Scientist: The target is a bacterial polymer-forming cytoskeletal protein, possibly just one domain of it: MANTTIGSSIVIEGEITSQEAVVVQGTVKGKIETSQSVFVENSATVEADVTGESVEVSGNVTGNVDAQTRVEIKAEGSMVGDVKSPRILIADGARYKGSIDMGQ

The starting nanobody, numbered sequentially along its chain, is: QVQLQESGGGLVQPGGSLRLSCAASGTISSLLNAGWYRQAPGKERELVASILGDGNINYAESVEGRFTISRDNVKNTLYLQMNSLKPEDTAMYYCRDFEDGSWGQGTQVTVSS

Structure prediction before any mutation:
Amino acid sequence: MANTTIGSSIVIEGEITSQEAVVVQGTVKGKIETSQSVFVENSATVEADVTGESVEVSGNVTGNVDAQTRVEIKAEGSMVGDVKSPRILIADGARYKGSIDMGQ
Amino acid sequence: QVQLQESGGGLVQPGGSLRLSCAASGTISSLLNAGWYRQAPGKERELVASILGDGNINYAESVEGRFTISRDNVKNTLYLQMNSLKPEDTAMYYCRDFEDGSWGQGTQVTVSS
């Protein structure tokens, strides 16, 4: 499975559009959009709207997340913003503030 | 897979109280991320109350201060305490597990004088 990794020392201000999984270890400000999964790793800071097939948050996200299948916020993760997804897992220990929309 | 069974609905007078229960069975879910929805005749199903894994609790404005969501992790049971019931609360009430997306079968609440 091909993926795109934004390394821990990288800072991007802009829009990322991809057809691959996106792994964020650094800083992204703006927008992340992919047809596959987004992984926000523990070291990452994302100040962006994120759209993907699934979104997994272990780092810090400020912005809205729209996932086709699933959003997971791990115990070490934190997020402020709205989540739209048919399945939502917010772990015990996570820090989440915002509204959820799970559709029908 | 999660199987959900609601209970506790019924007919009550305005101002009355009911406590709904949703029992989860299966190997996966503890109702850690879950909520109550309701659907009145001719309306869309709406989220009434939710409880998330980080302890976050939210209520629809129409029920805030009157309804209380809670969870018993030992019994894998989600509760909705409904006080000061109004005719507008008349609806079929559903439990939903957010991790699996599964719905219960529903329990009817009817508030009528």

Colleague: All the structures and binding effects here are computed predictions, not measurements.

Scientist: Does D100N reduce the binder's predicted affinity?

Colleague: Yes, sharply. The binder's D100, in CDR3, uses its backbone to hydrogen-bond with target R87, and the variant cannot be placed reliably. Asparagine keeps that backbone, so the missing negative charge near the arginine may be what matters.

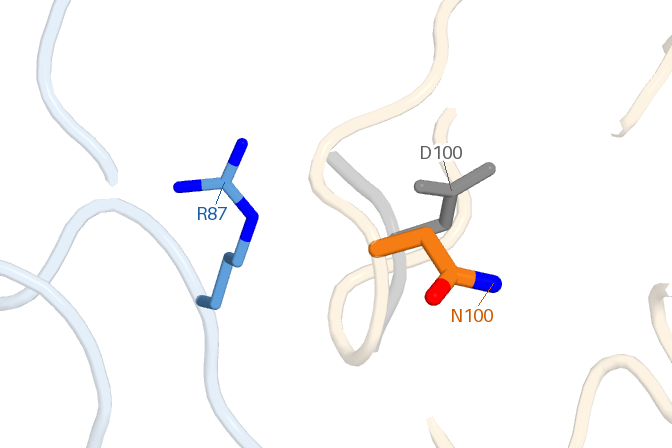
D100N beside target R87, with the old side chain gray, the new one orange and target residues blue. The close-ups each come from a single predicted structure, whose polar contacts are dashed; some don't hold up in repeat predictions, and the text doesn't count them.

Scientist: Is D54N predicted to be the better binder?

Colleague: No, it is comparable, so D54 stays. This CDR2 aspartate rests against target I90 and A94 and hydrogen-bonds to the backbone of Y96. Asparagine keeps the I90 contact and bonds to the A94 backbone instead, apparently an even trade.

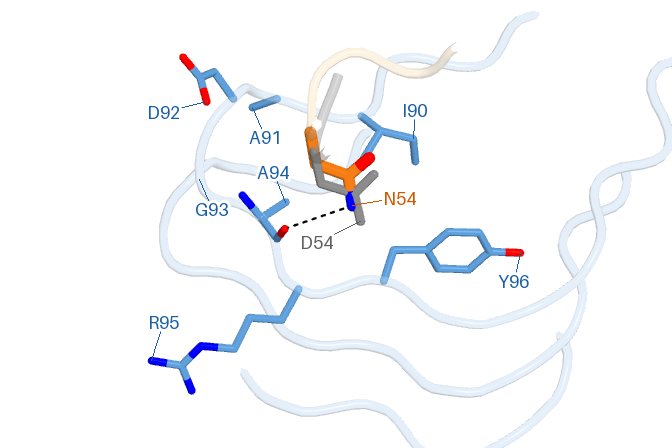
D54N with target residues I90 through Y96.

Scientist: Does N33D/L52M/F98D/D100I lose or gain affinity?

Colleague: It is predicted to lose a great deal, and has no dependable pose. In the starting design, N33 in CDR1 lies against target L89 and I90, L52 in CDR2 against I90, Y96 and I100, and F98 in CDR3 against I100 and M102. Putting two aspartates on that hydrophobic surface is probably costly, though this step isolates nothing.

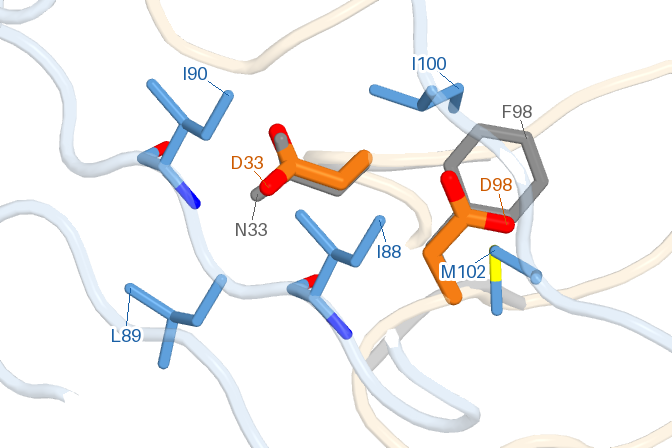
F98D and N33D laid onto the earlier pose, near target I88, L89, I90, I100 and M102.

Scientist: Does R96Y outperform the best design so far?

Colleague: No, it is predicted to fall far short. The binder's R96, in CDR3, lies along target M102 and hydrogen-bonds to the backbone of G103. With tyrosine the pose is uncertain; a rigid ring may be unable to replace arginine's flexible reach.

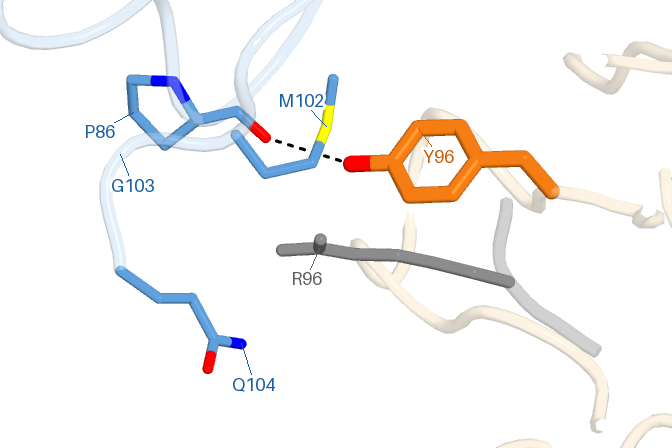
R96Y near target P86, M102, G103 and Q104.

Scientist: I only want variants that improve binding. Does L52M alone qualify?

Colleague: It doesn't; predicted binding drops steeply, with no trustworthy pose. Methionine is hydrophobic too, but its longer, unbranched chain may fit poorly where leucine meets target I90, Y96 and I100. This substitution could by itself explain the earlier four-way loss.

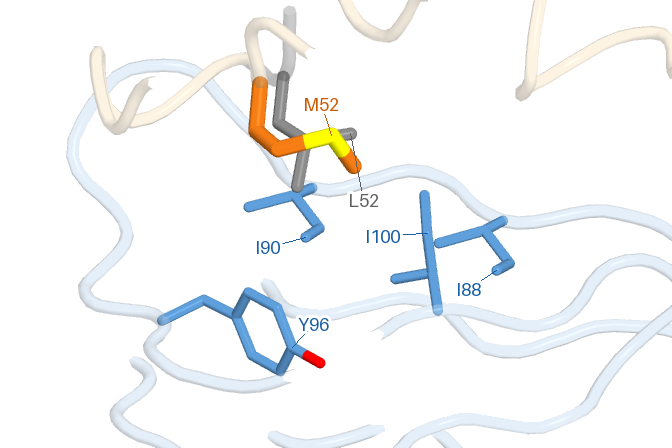
L52M among target I88, I90, Y96 and I100.

Scientist: Would you keep L32S/N56Y or drop it?

Colleague: Keep it; predicted binding improves, making this the best design so far. In CDR2, N56 hydrogen-bonds to the backbone of target Y96, whereas tyrosine lies against Y96 and K97. In CDR1, L32 only grazes target I90 and D92, and serine makes no lasting contact. The ring's broader surface is the likelier cause, but the substitutions come together.

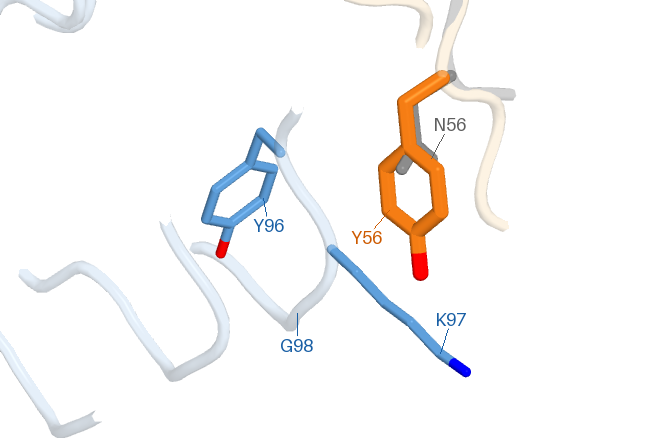
N56Y beside target Y96, K97 and G98.

Scientist: Does G53S/D54P reduce affinity?

Colleague: Yes, the predicted drop is large. The binder's G53 forms a backbone-to-backbone hydrogen bond with target I90; serine bonds to the D92 backbone instead. Proline gives up D54's bond to target Y96 and only skims A91 through A94. L52 picks up contact with target I100, but the pair probably constrains this CDR2 turn too much.

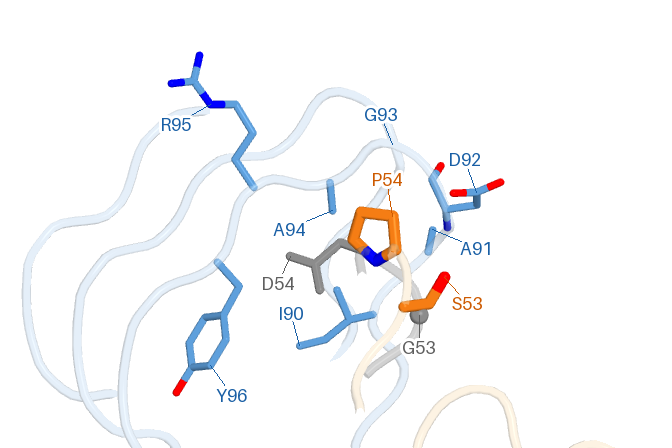
G53S and D54P with target residues I90 through Y96.

Scientist: Is L52V predicted to bind better?

Colleague: No, worse, so it is set aside. The shorter valine keeps target I90 but no longer reaches Y96. The binder's D54 also leaves target I90, A94 and Y96 for D92. A new hydrogen bond from binder N58 to the backbone of target G98 apparently does not compensate.

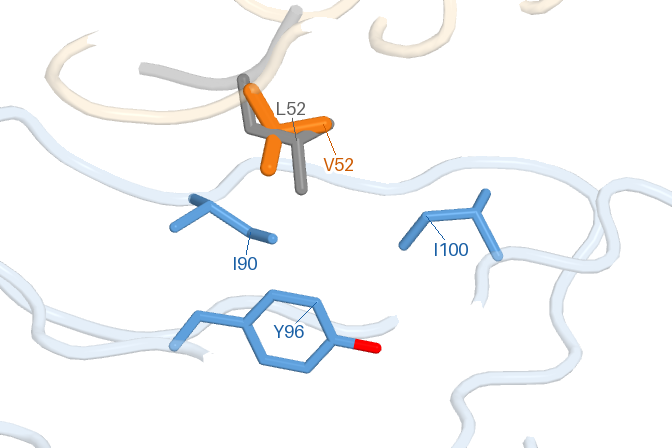
L52V near target I90, Y96 and I100.

Scientist: Does I28D/L52V/N58K/D100E lose or gain affinity?

Colleague: It gains predicted affinity, and all four substitutions carry forward. In CDR2, N58 only brushes target G98 and S99, while the longer lysine hydrogen-bonds to S99. Binder position 28 makes no lasting contact either way, and E100 stays acidic and just within reach of target R87.

Valine again loses target Y96, binder G53 loses its bond to I90, and binder D54 moves close to the like-charged D92. Since L52V alone hurts, its companions presumably offset it, perhaps through the lysine.

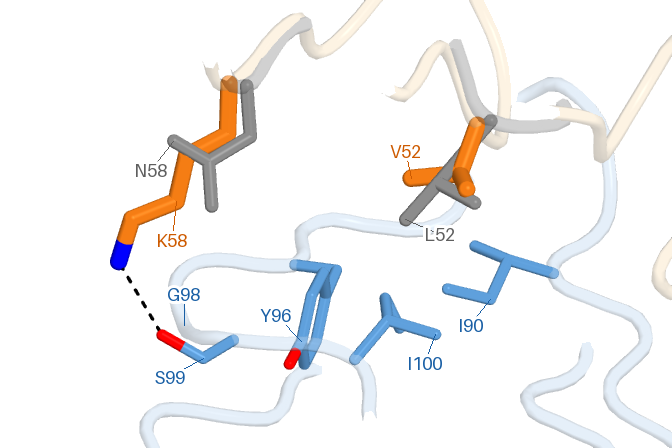
L52V and N58K near target I90, Y96, G98, S99 and I100.

Scientist: Does N33Y/Y56N outperform that design?

Colleague: No, it is predicted to do far worse, with no reliable placement. The binder's N33 hydrogen-bonds to the backbone of target I90, where tyrosine may be too bulky. Reverting position 56 also removes the ring that covers target Y96 and K97 and bonds to the G98 backbone. Either could contribute.

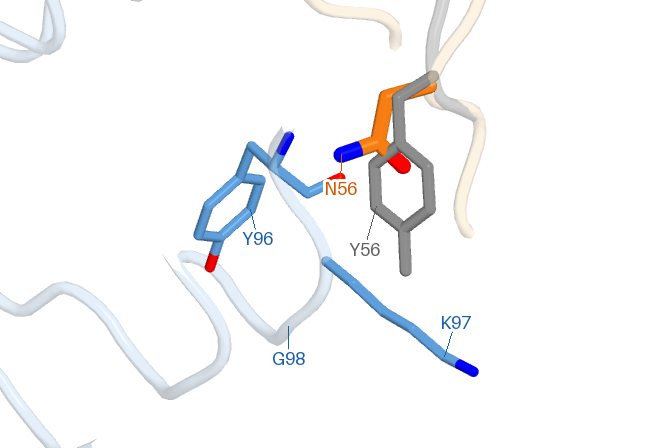
Y56N laid onto the earlier pose, beside target Y96, K97 and G98.

Scientist: Does N33F/K58Q/R96M/G101S qualify as an improvement?

Colleague: It doesn't; predicted binding falls heavily and the pose is unresolved. Phenylalanine and methionine lack the polar groups that N33 and R96 offer near the backbones of target I90 and G103. The variant also changes K58, which bonds to target S99, and G101, which grazes P86 and M102, so the loss can't be assigned to one.

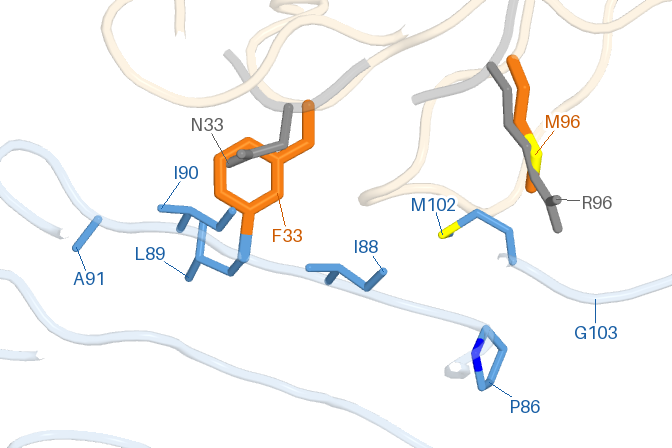
N33F and R96M near target L89, I90, M102 and G103.

Scientist: Would you keep or drop Y56Q/F98A?

Colleague: Drop it; predicted binding suffers badly, and no convincing complex emerges. Both binder rings go at once, Y56 from target Y96 and K97, and F98 from I100 and M102. Alanine could retain F98's backbone bond to target I88 but would cover little hydrophobic surface.

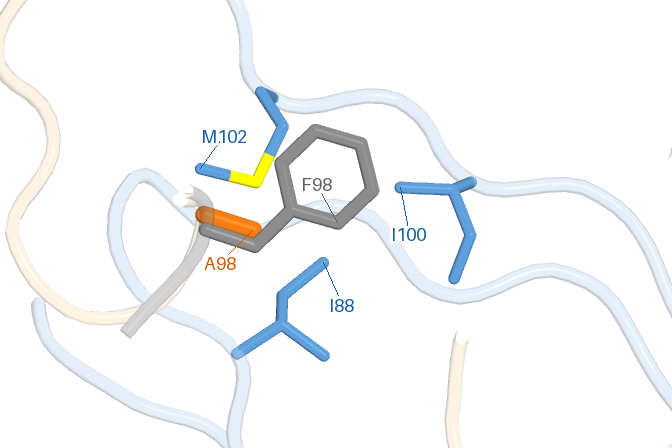
F98A laid onto the earlier pose, near target I88, I100 and M102.

Scientist: Does V52P/G53N/K58I/F98N reduce affinity?

Colleague: Yes, greatly in the prediction, which finds no secure pose. Proline and asparagine may distort the CDR2 turn beside target I90, and isoleucine cannot make lysine's hydrogen bond to S99. F98N puts a polar group against target I100 and M102. Their separate effects are unknown.

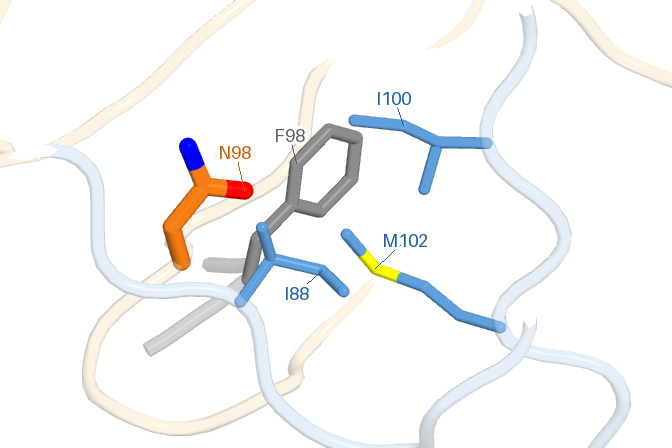
F98N near target I88, I100 and M102.

Scientist: Is Y56F/E99Q predicted to be the better binder?

Colleague: No, it is predicted worse. Phenylalanine still covers target Y96 and K97 but loses the hydrogen bond to G98. In CDR3, glutamine keeps E99's contact with target L89 and adds a backbone bond to I88. The lost hydroxyl or the lost charge could be responsible.

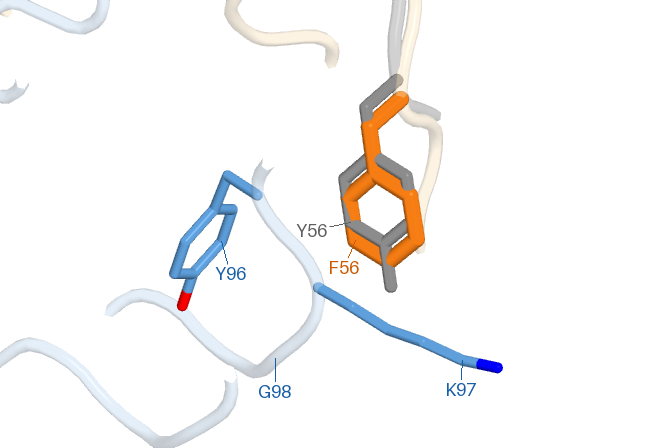
Y56F beside target Y96, K97 and G98.

Scientist: Does G53T/F98M lose or gain affinity?

Colleague: It loses much of its predicted affinity, and its placement is doubtful. Threonine may crowd the turn where G53 skims target I90 and A91. Methionine, though hydrophobic, lacks the flat face that F98 presents to target I100 and M102. Neither is tested alone.

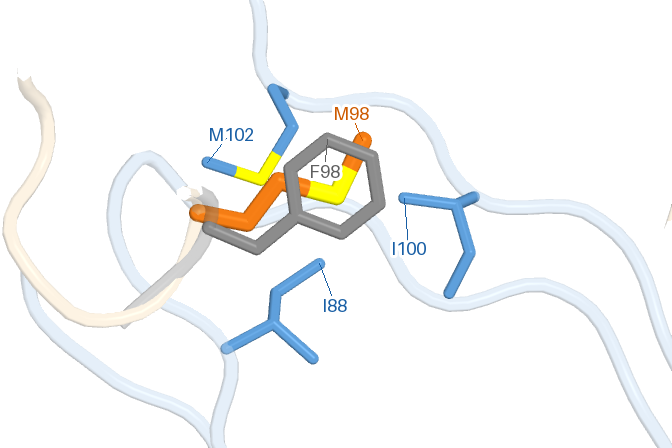
F98M laid onto the earlier pose, near target I88, I100 and M102.

Scientist: Does D54S outperform the best design so far?

Colleague: Yes, it is predicted to, and it is kept. D54 now sits against target D92, while the small, neutral serine only brushes that loop. The binder's G53 regains its backbone bond to target I90, V52 reaches I100, and K58 rests against S99 instead of hydrogen-bonding to it. Relief of charge repulsion is plausible: the earlier D54N makes no difference, but in a design without that close approach.

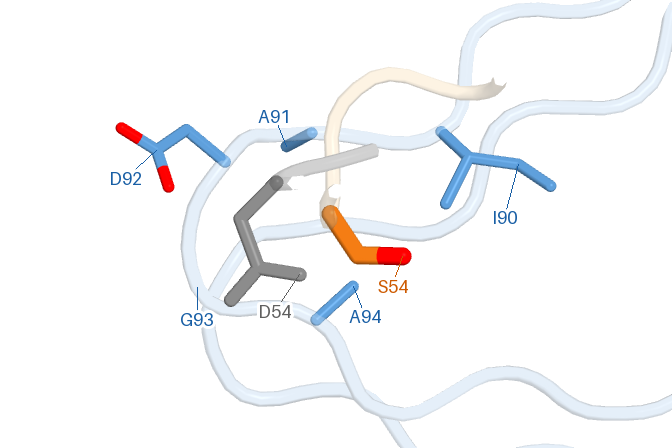
D54S with target residues I90 through A94.

Scientist: Which design comes out best overall?

Colleague: The one carrying I28D/L32S/L52V/N56Y/D54S/N58K/D100E. It has a confidently modelled interface and is predicted to bind far better than the start: QVQLQESGGGLVQPGGSLRLSCAASGTDSSLSNAGWYRQAPGKERELVASIVGSGYIKYAESVEGRFTISRDNVKNTLYLQMNSLKPEDTAMYYCRDFEEGSWGQGTQVTVSS

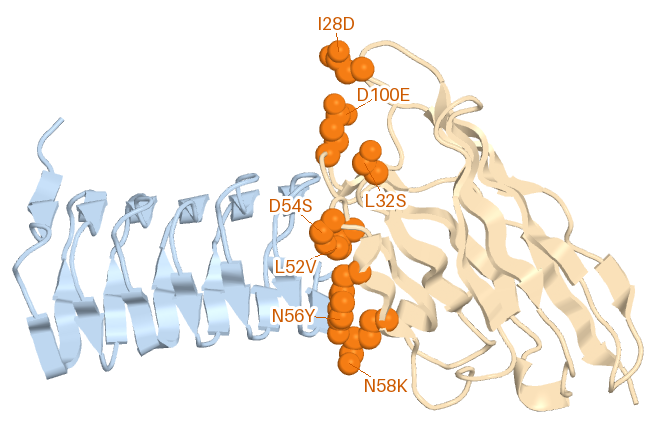
The final complex, with the target pale blue, the binder pale orange and the side chains that differ from the start as orange spheres.

Scientist: So what does this target want from a binder?

Colleague: The predictions favor hydrophobic cover for target I90, I100 and M102, together with hydrogen bonds to the target backbone at I88, I90 and G103. On the binder, that means asparagine at 33, glycine at 53, arginine at 96 and phenylalanine at 98, with E99 against target L89. The evidence for R96 is direct, while the others change only in combinations.

They also favor a branched hydrophobic residue at 52, either leucine or, with suitable companions, valine. Tyrosine at 56 and lysine at 58 cover target Y96, K97 and S99, and a small neutral residue at 54 and an acid at 100 complete the design.

The things to avoid appear to be methionine at 52, proline or extra bulk in the CDR2 turn, replacing either interface ring, and an acid pressed against target D92.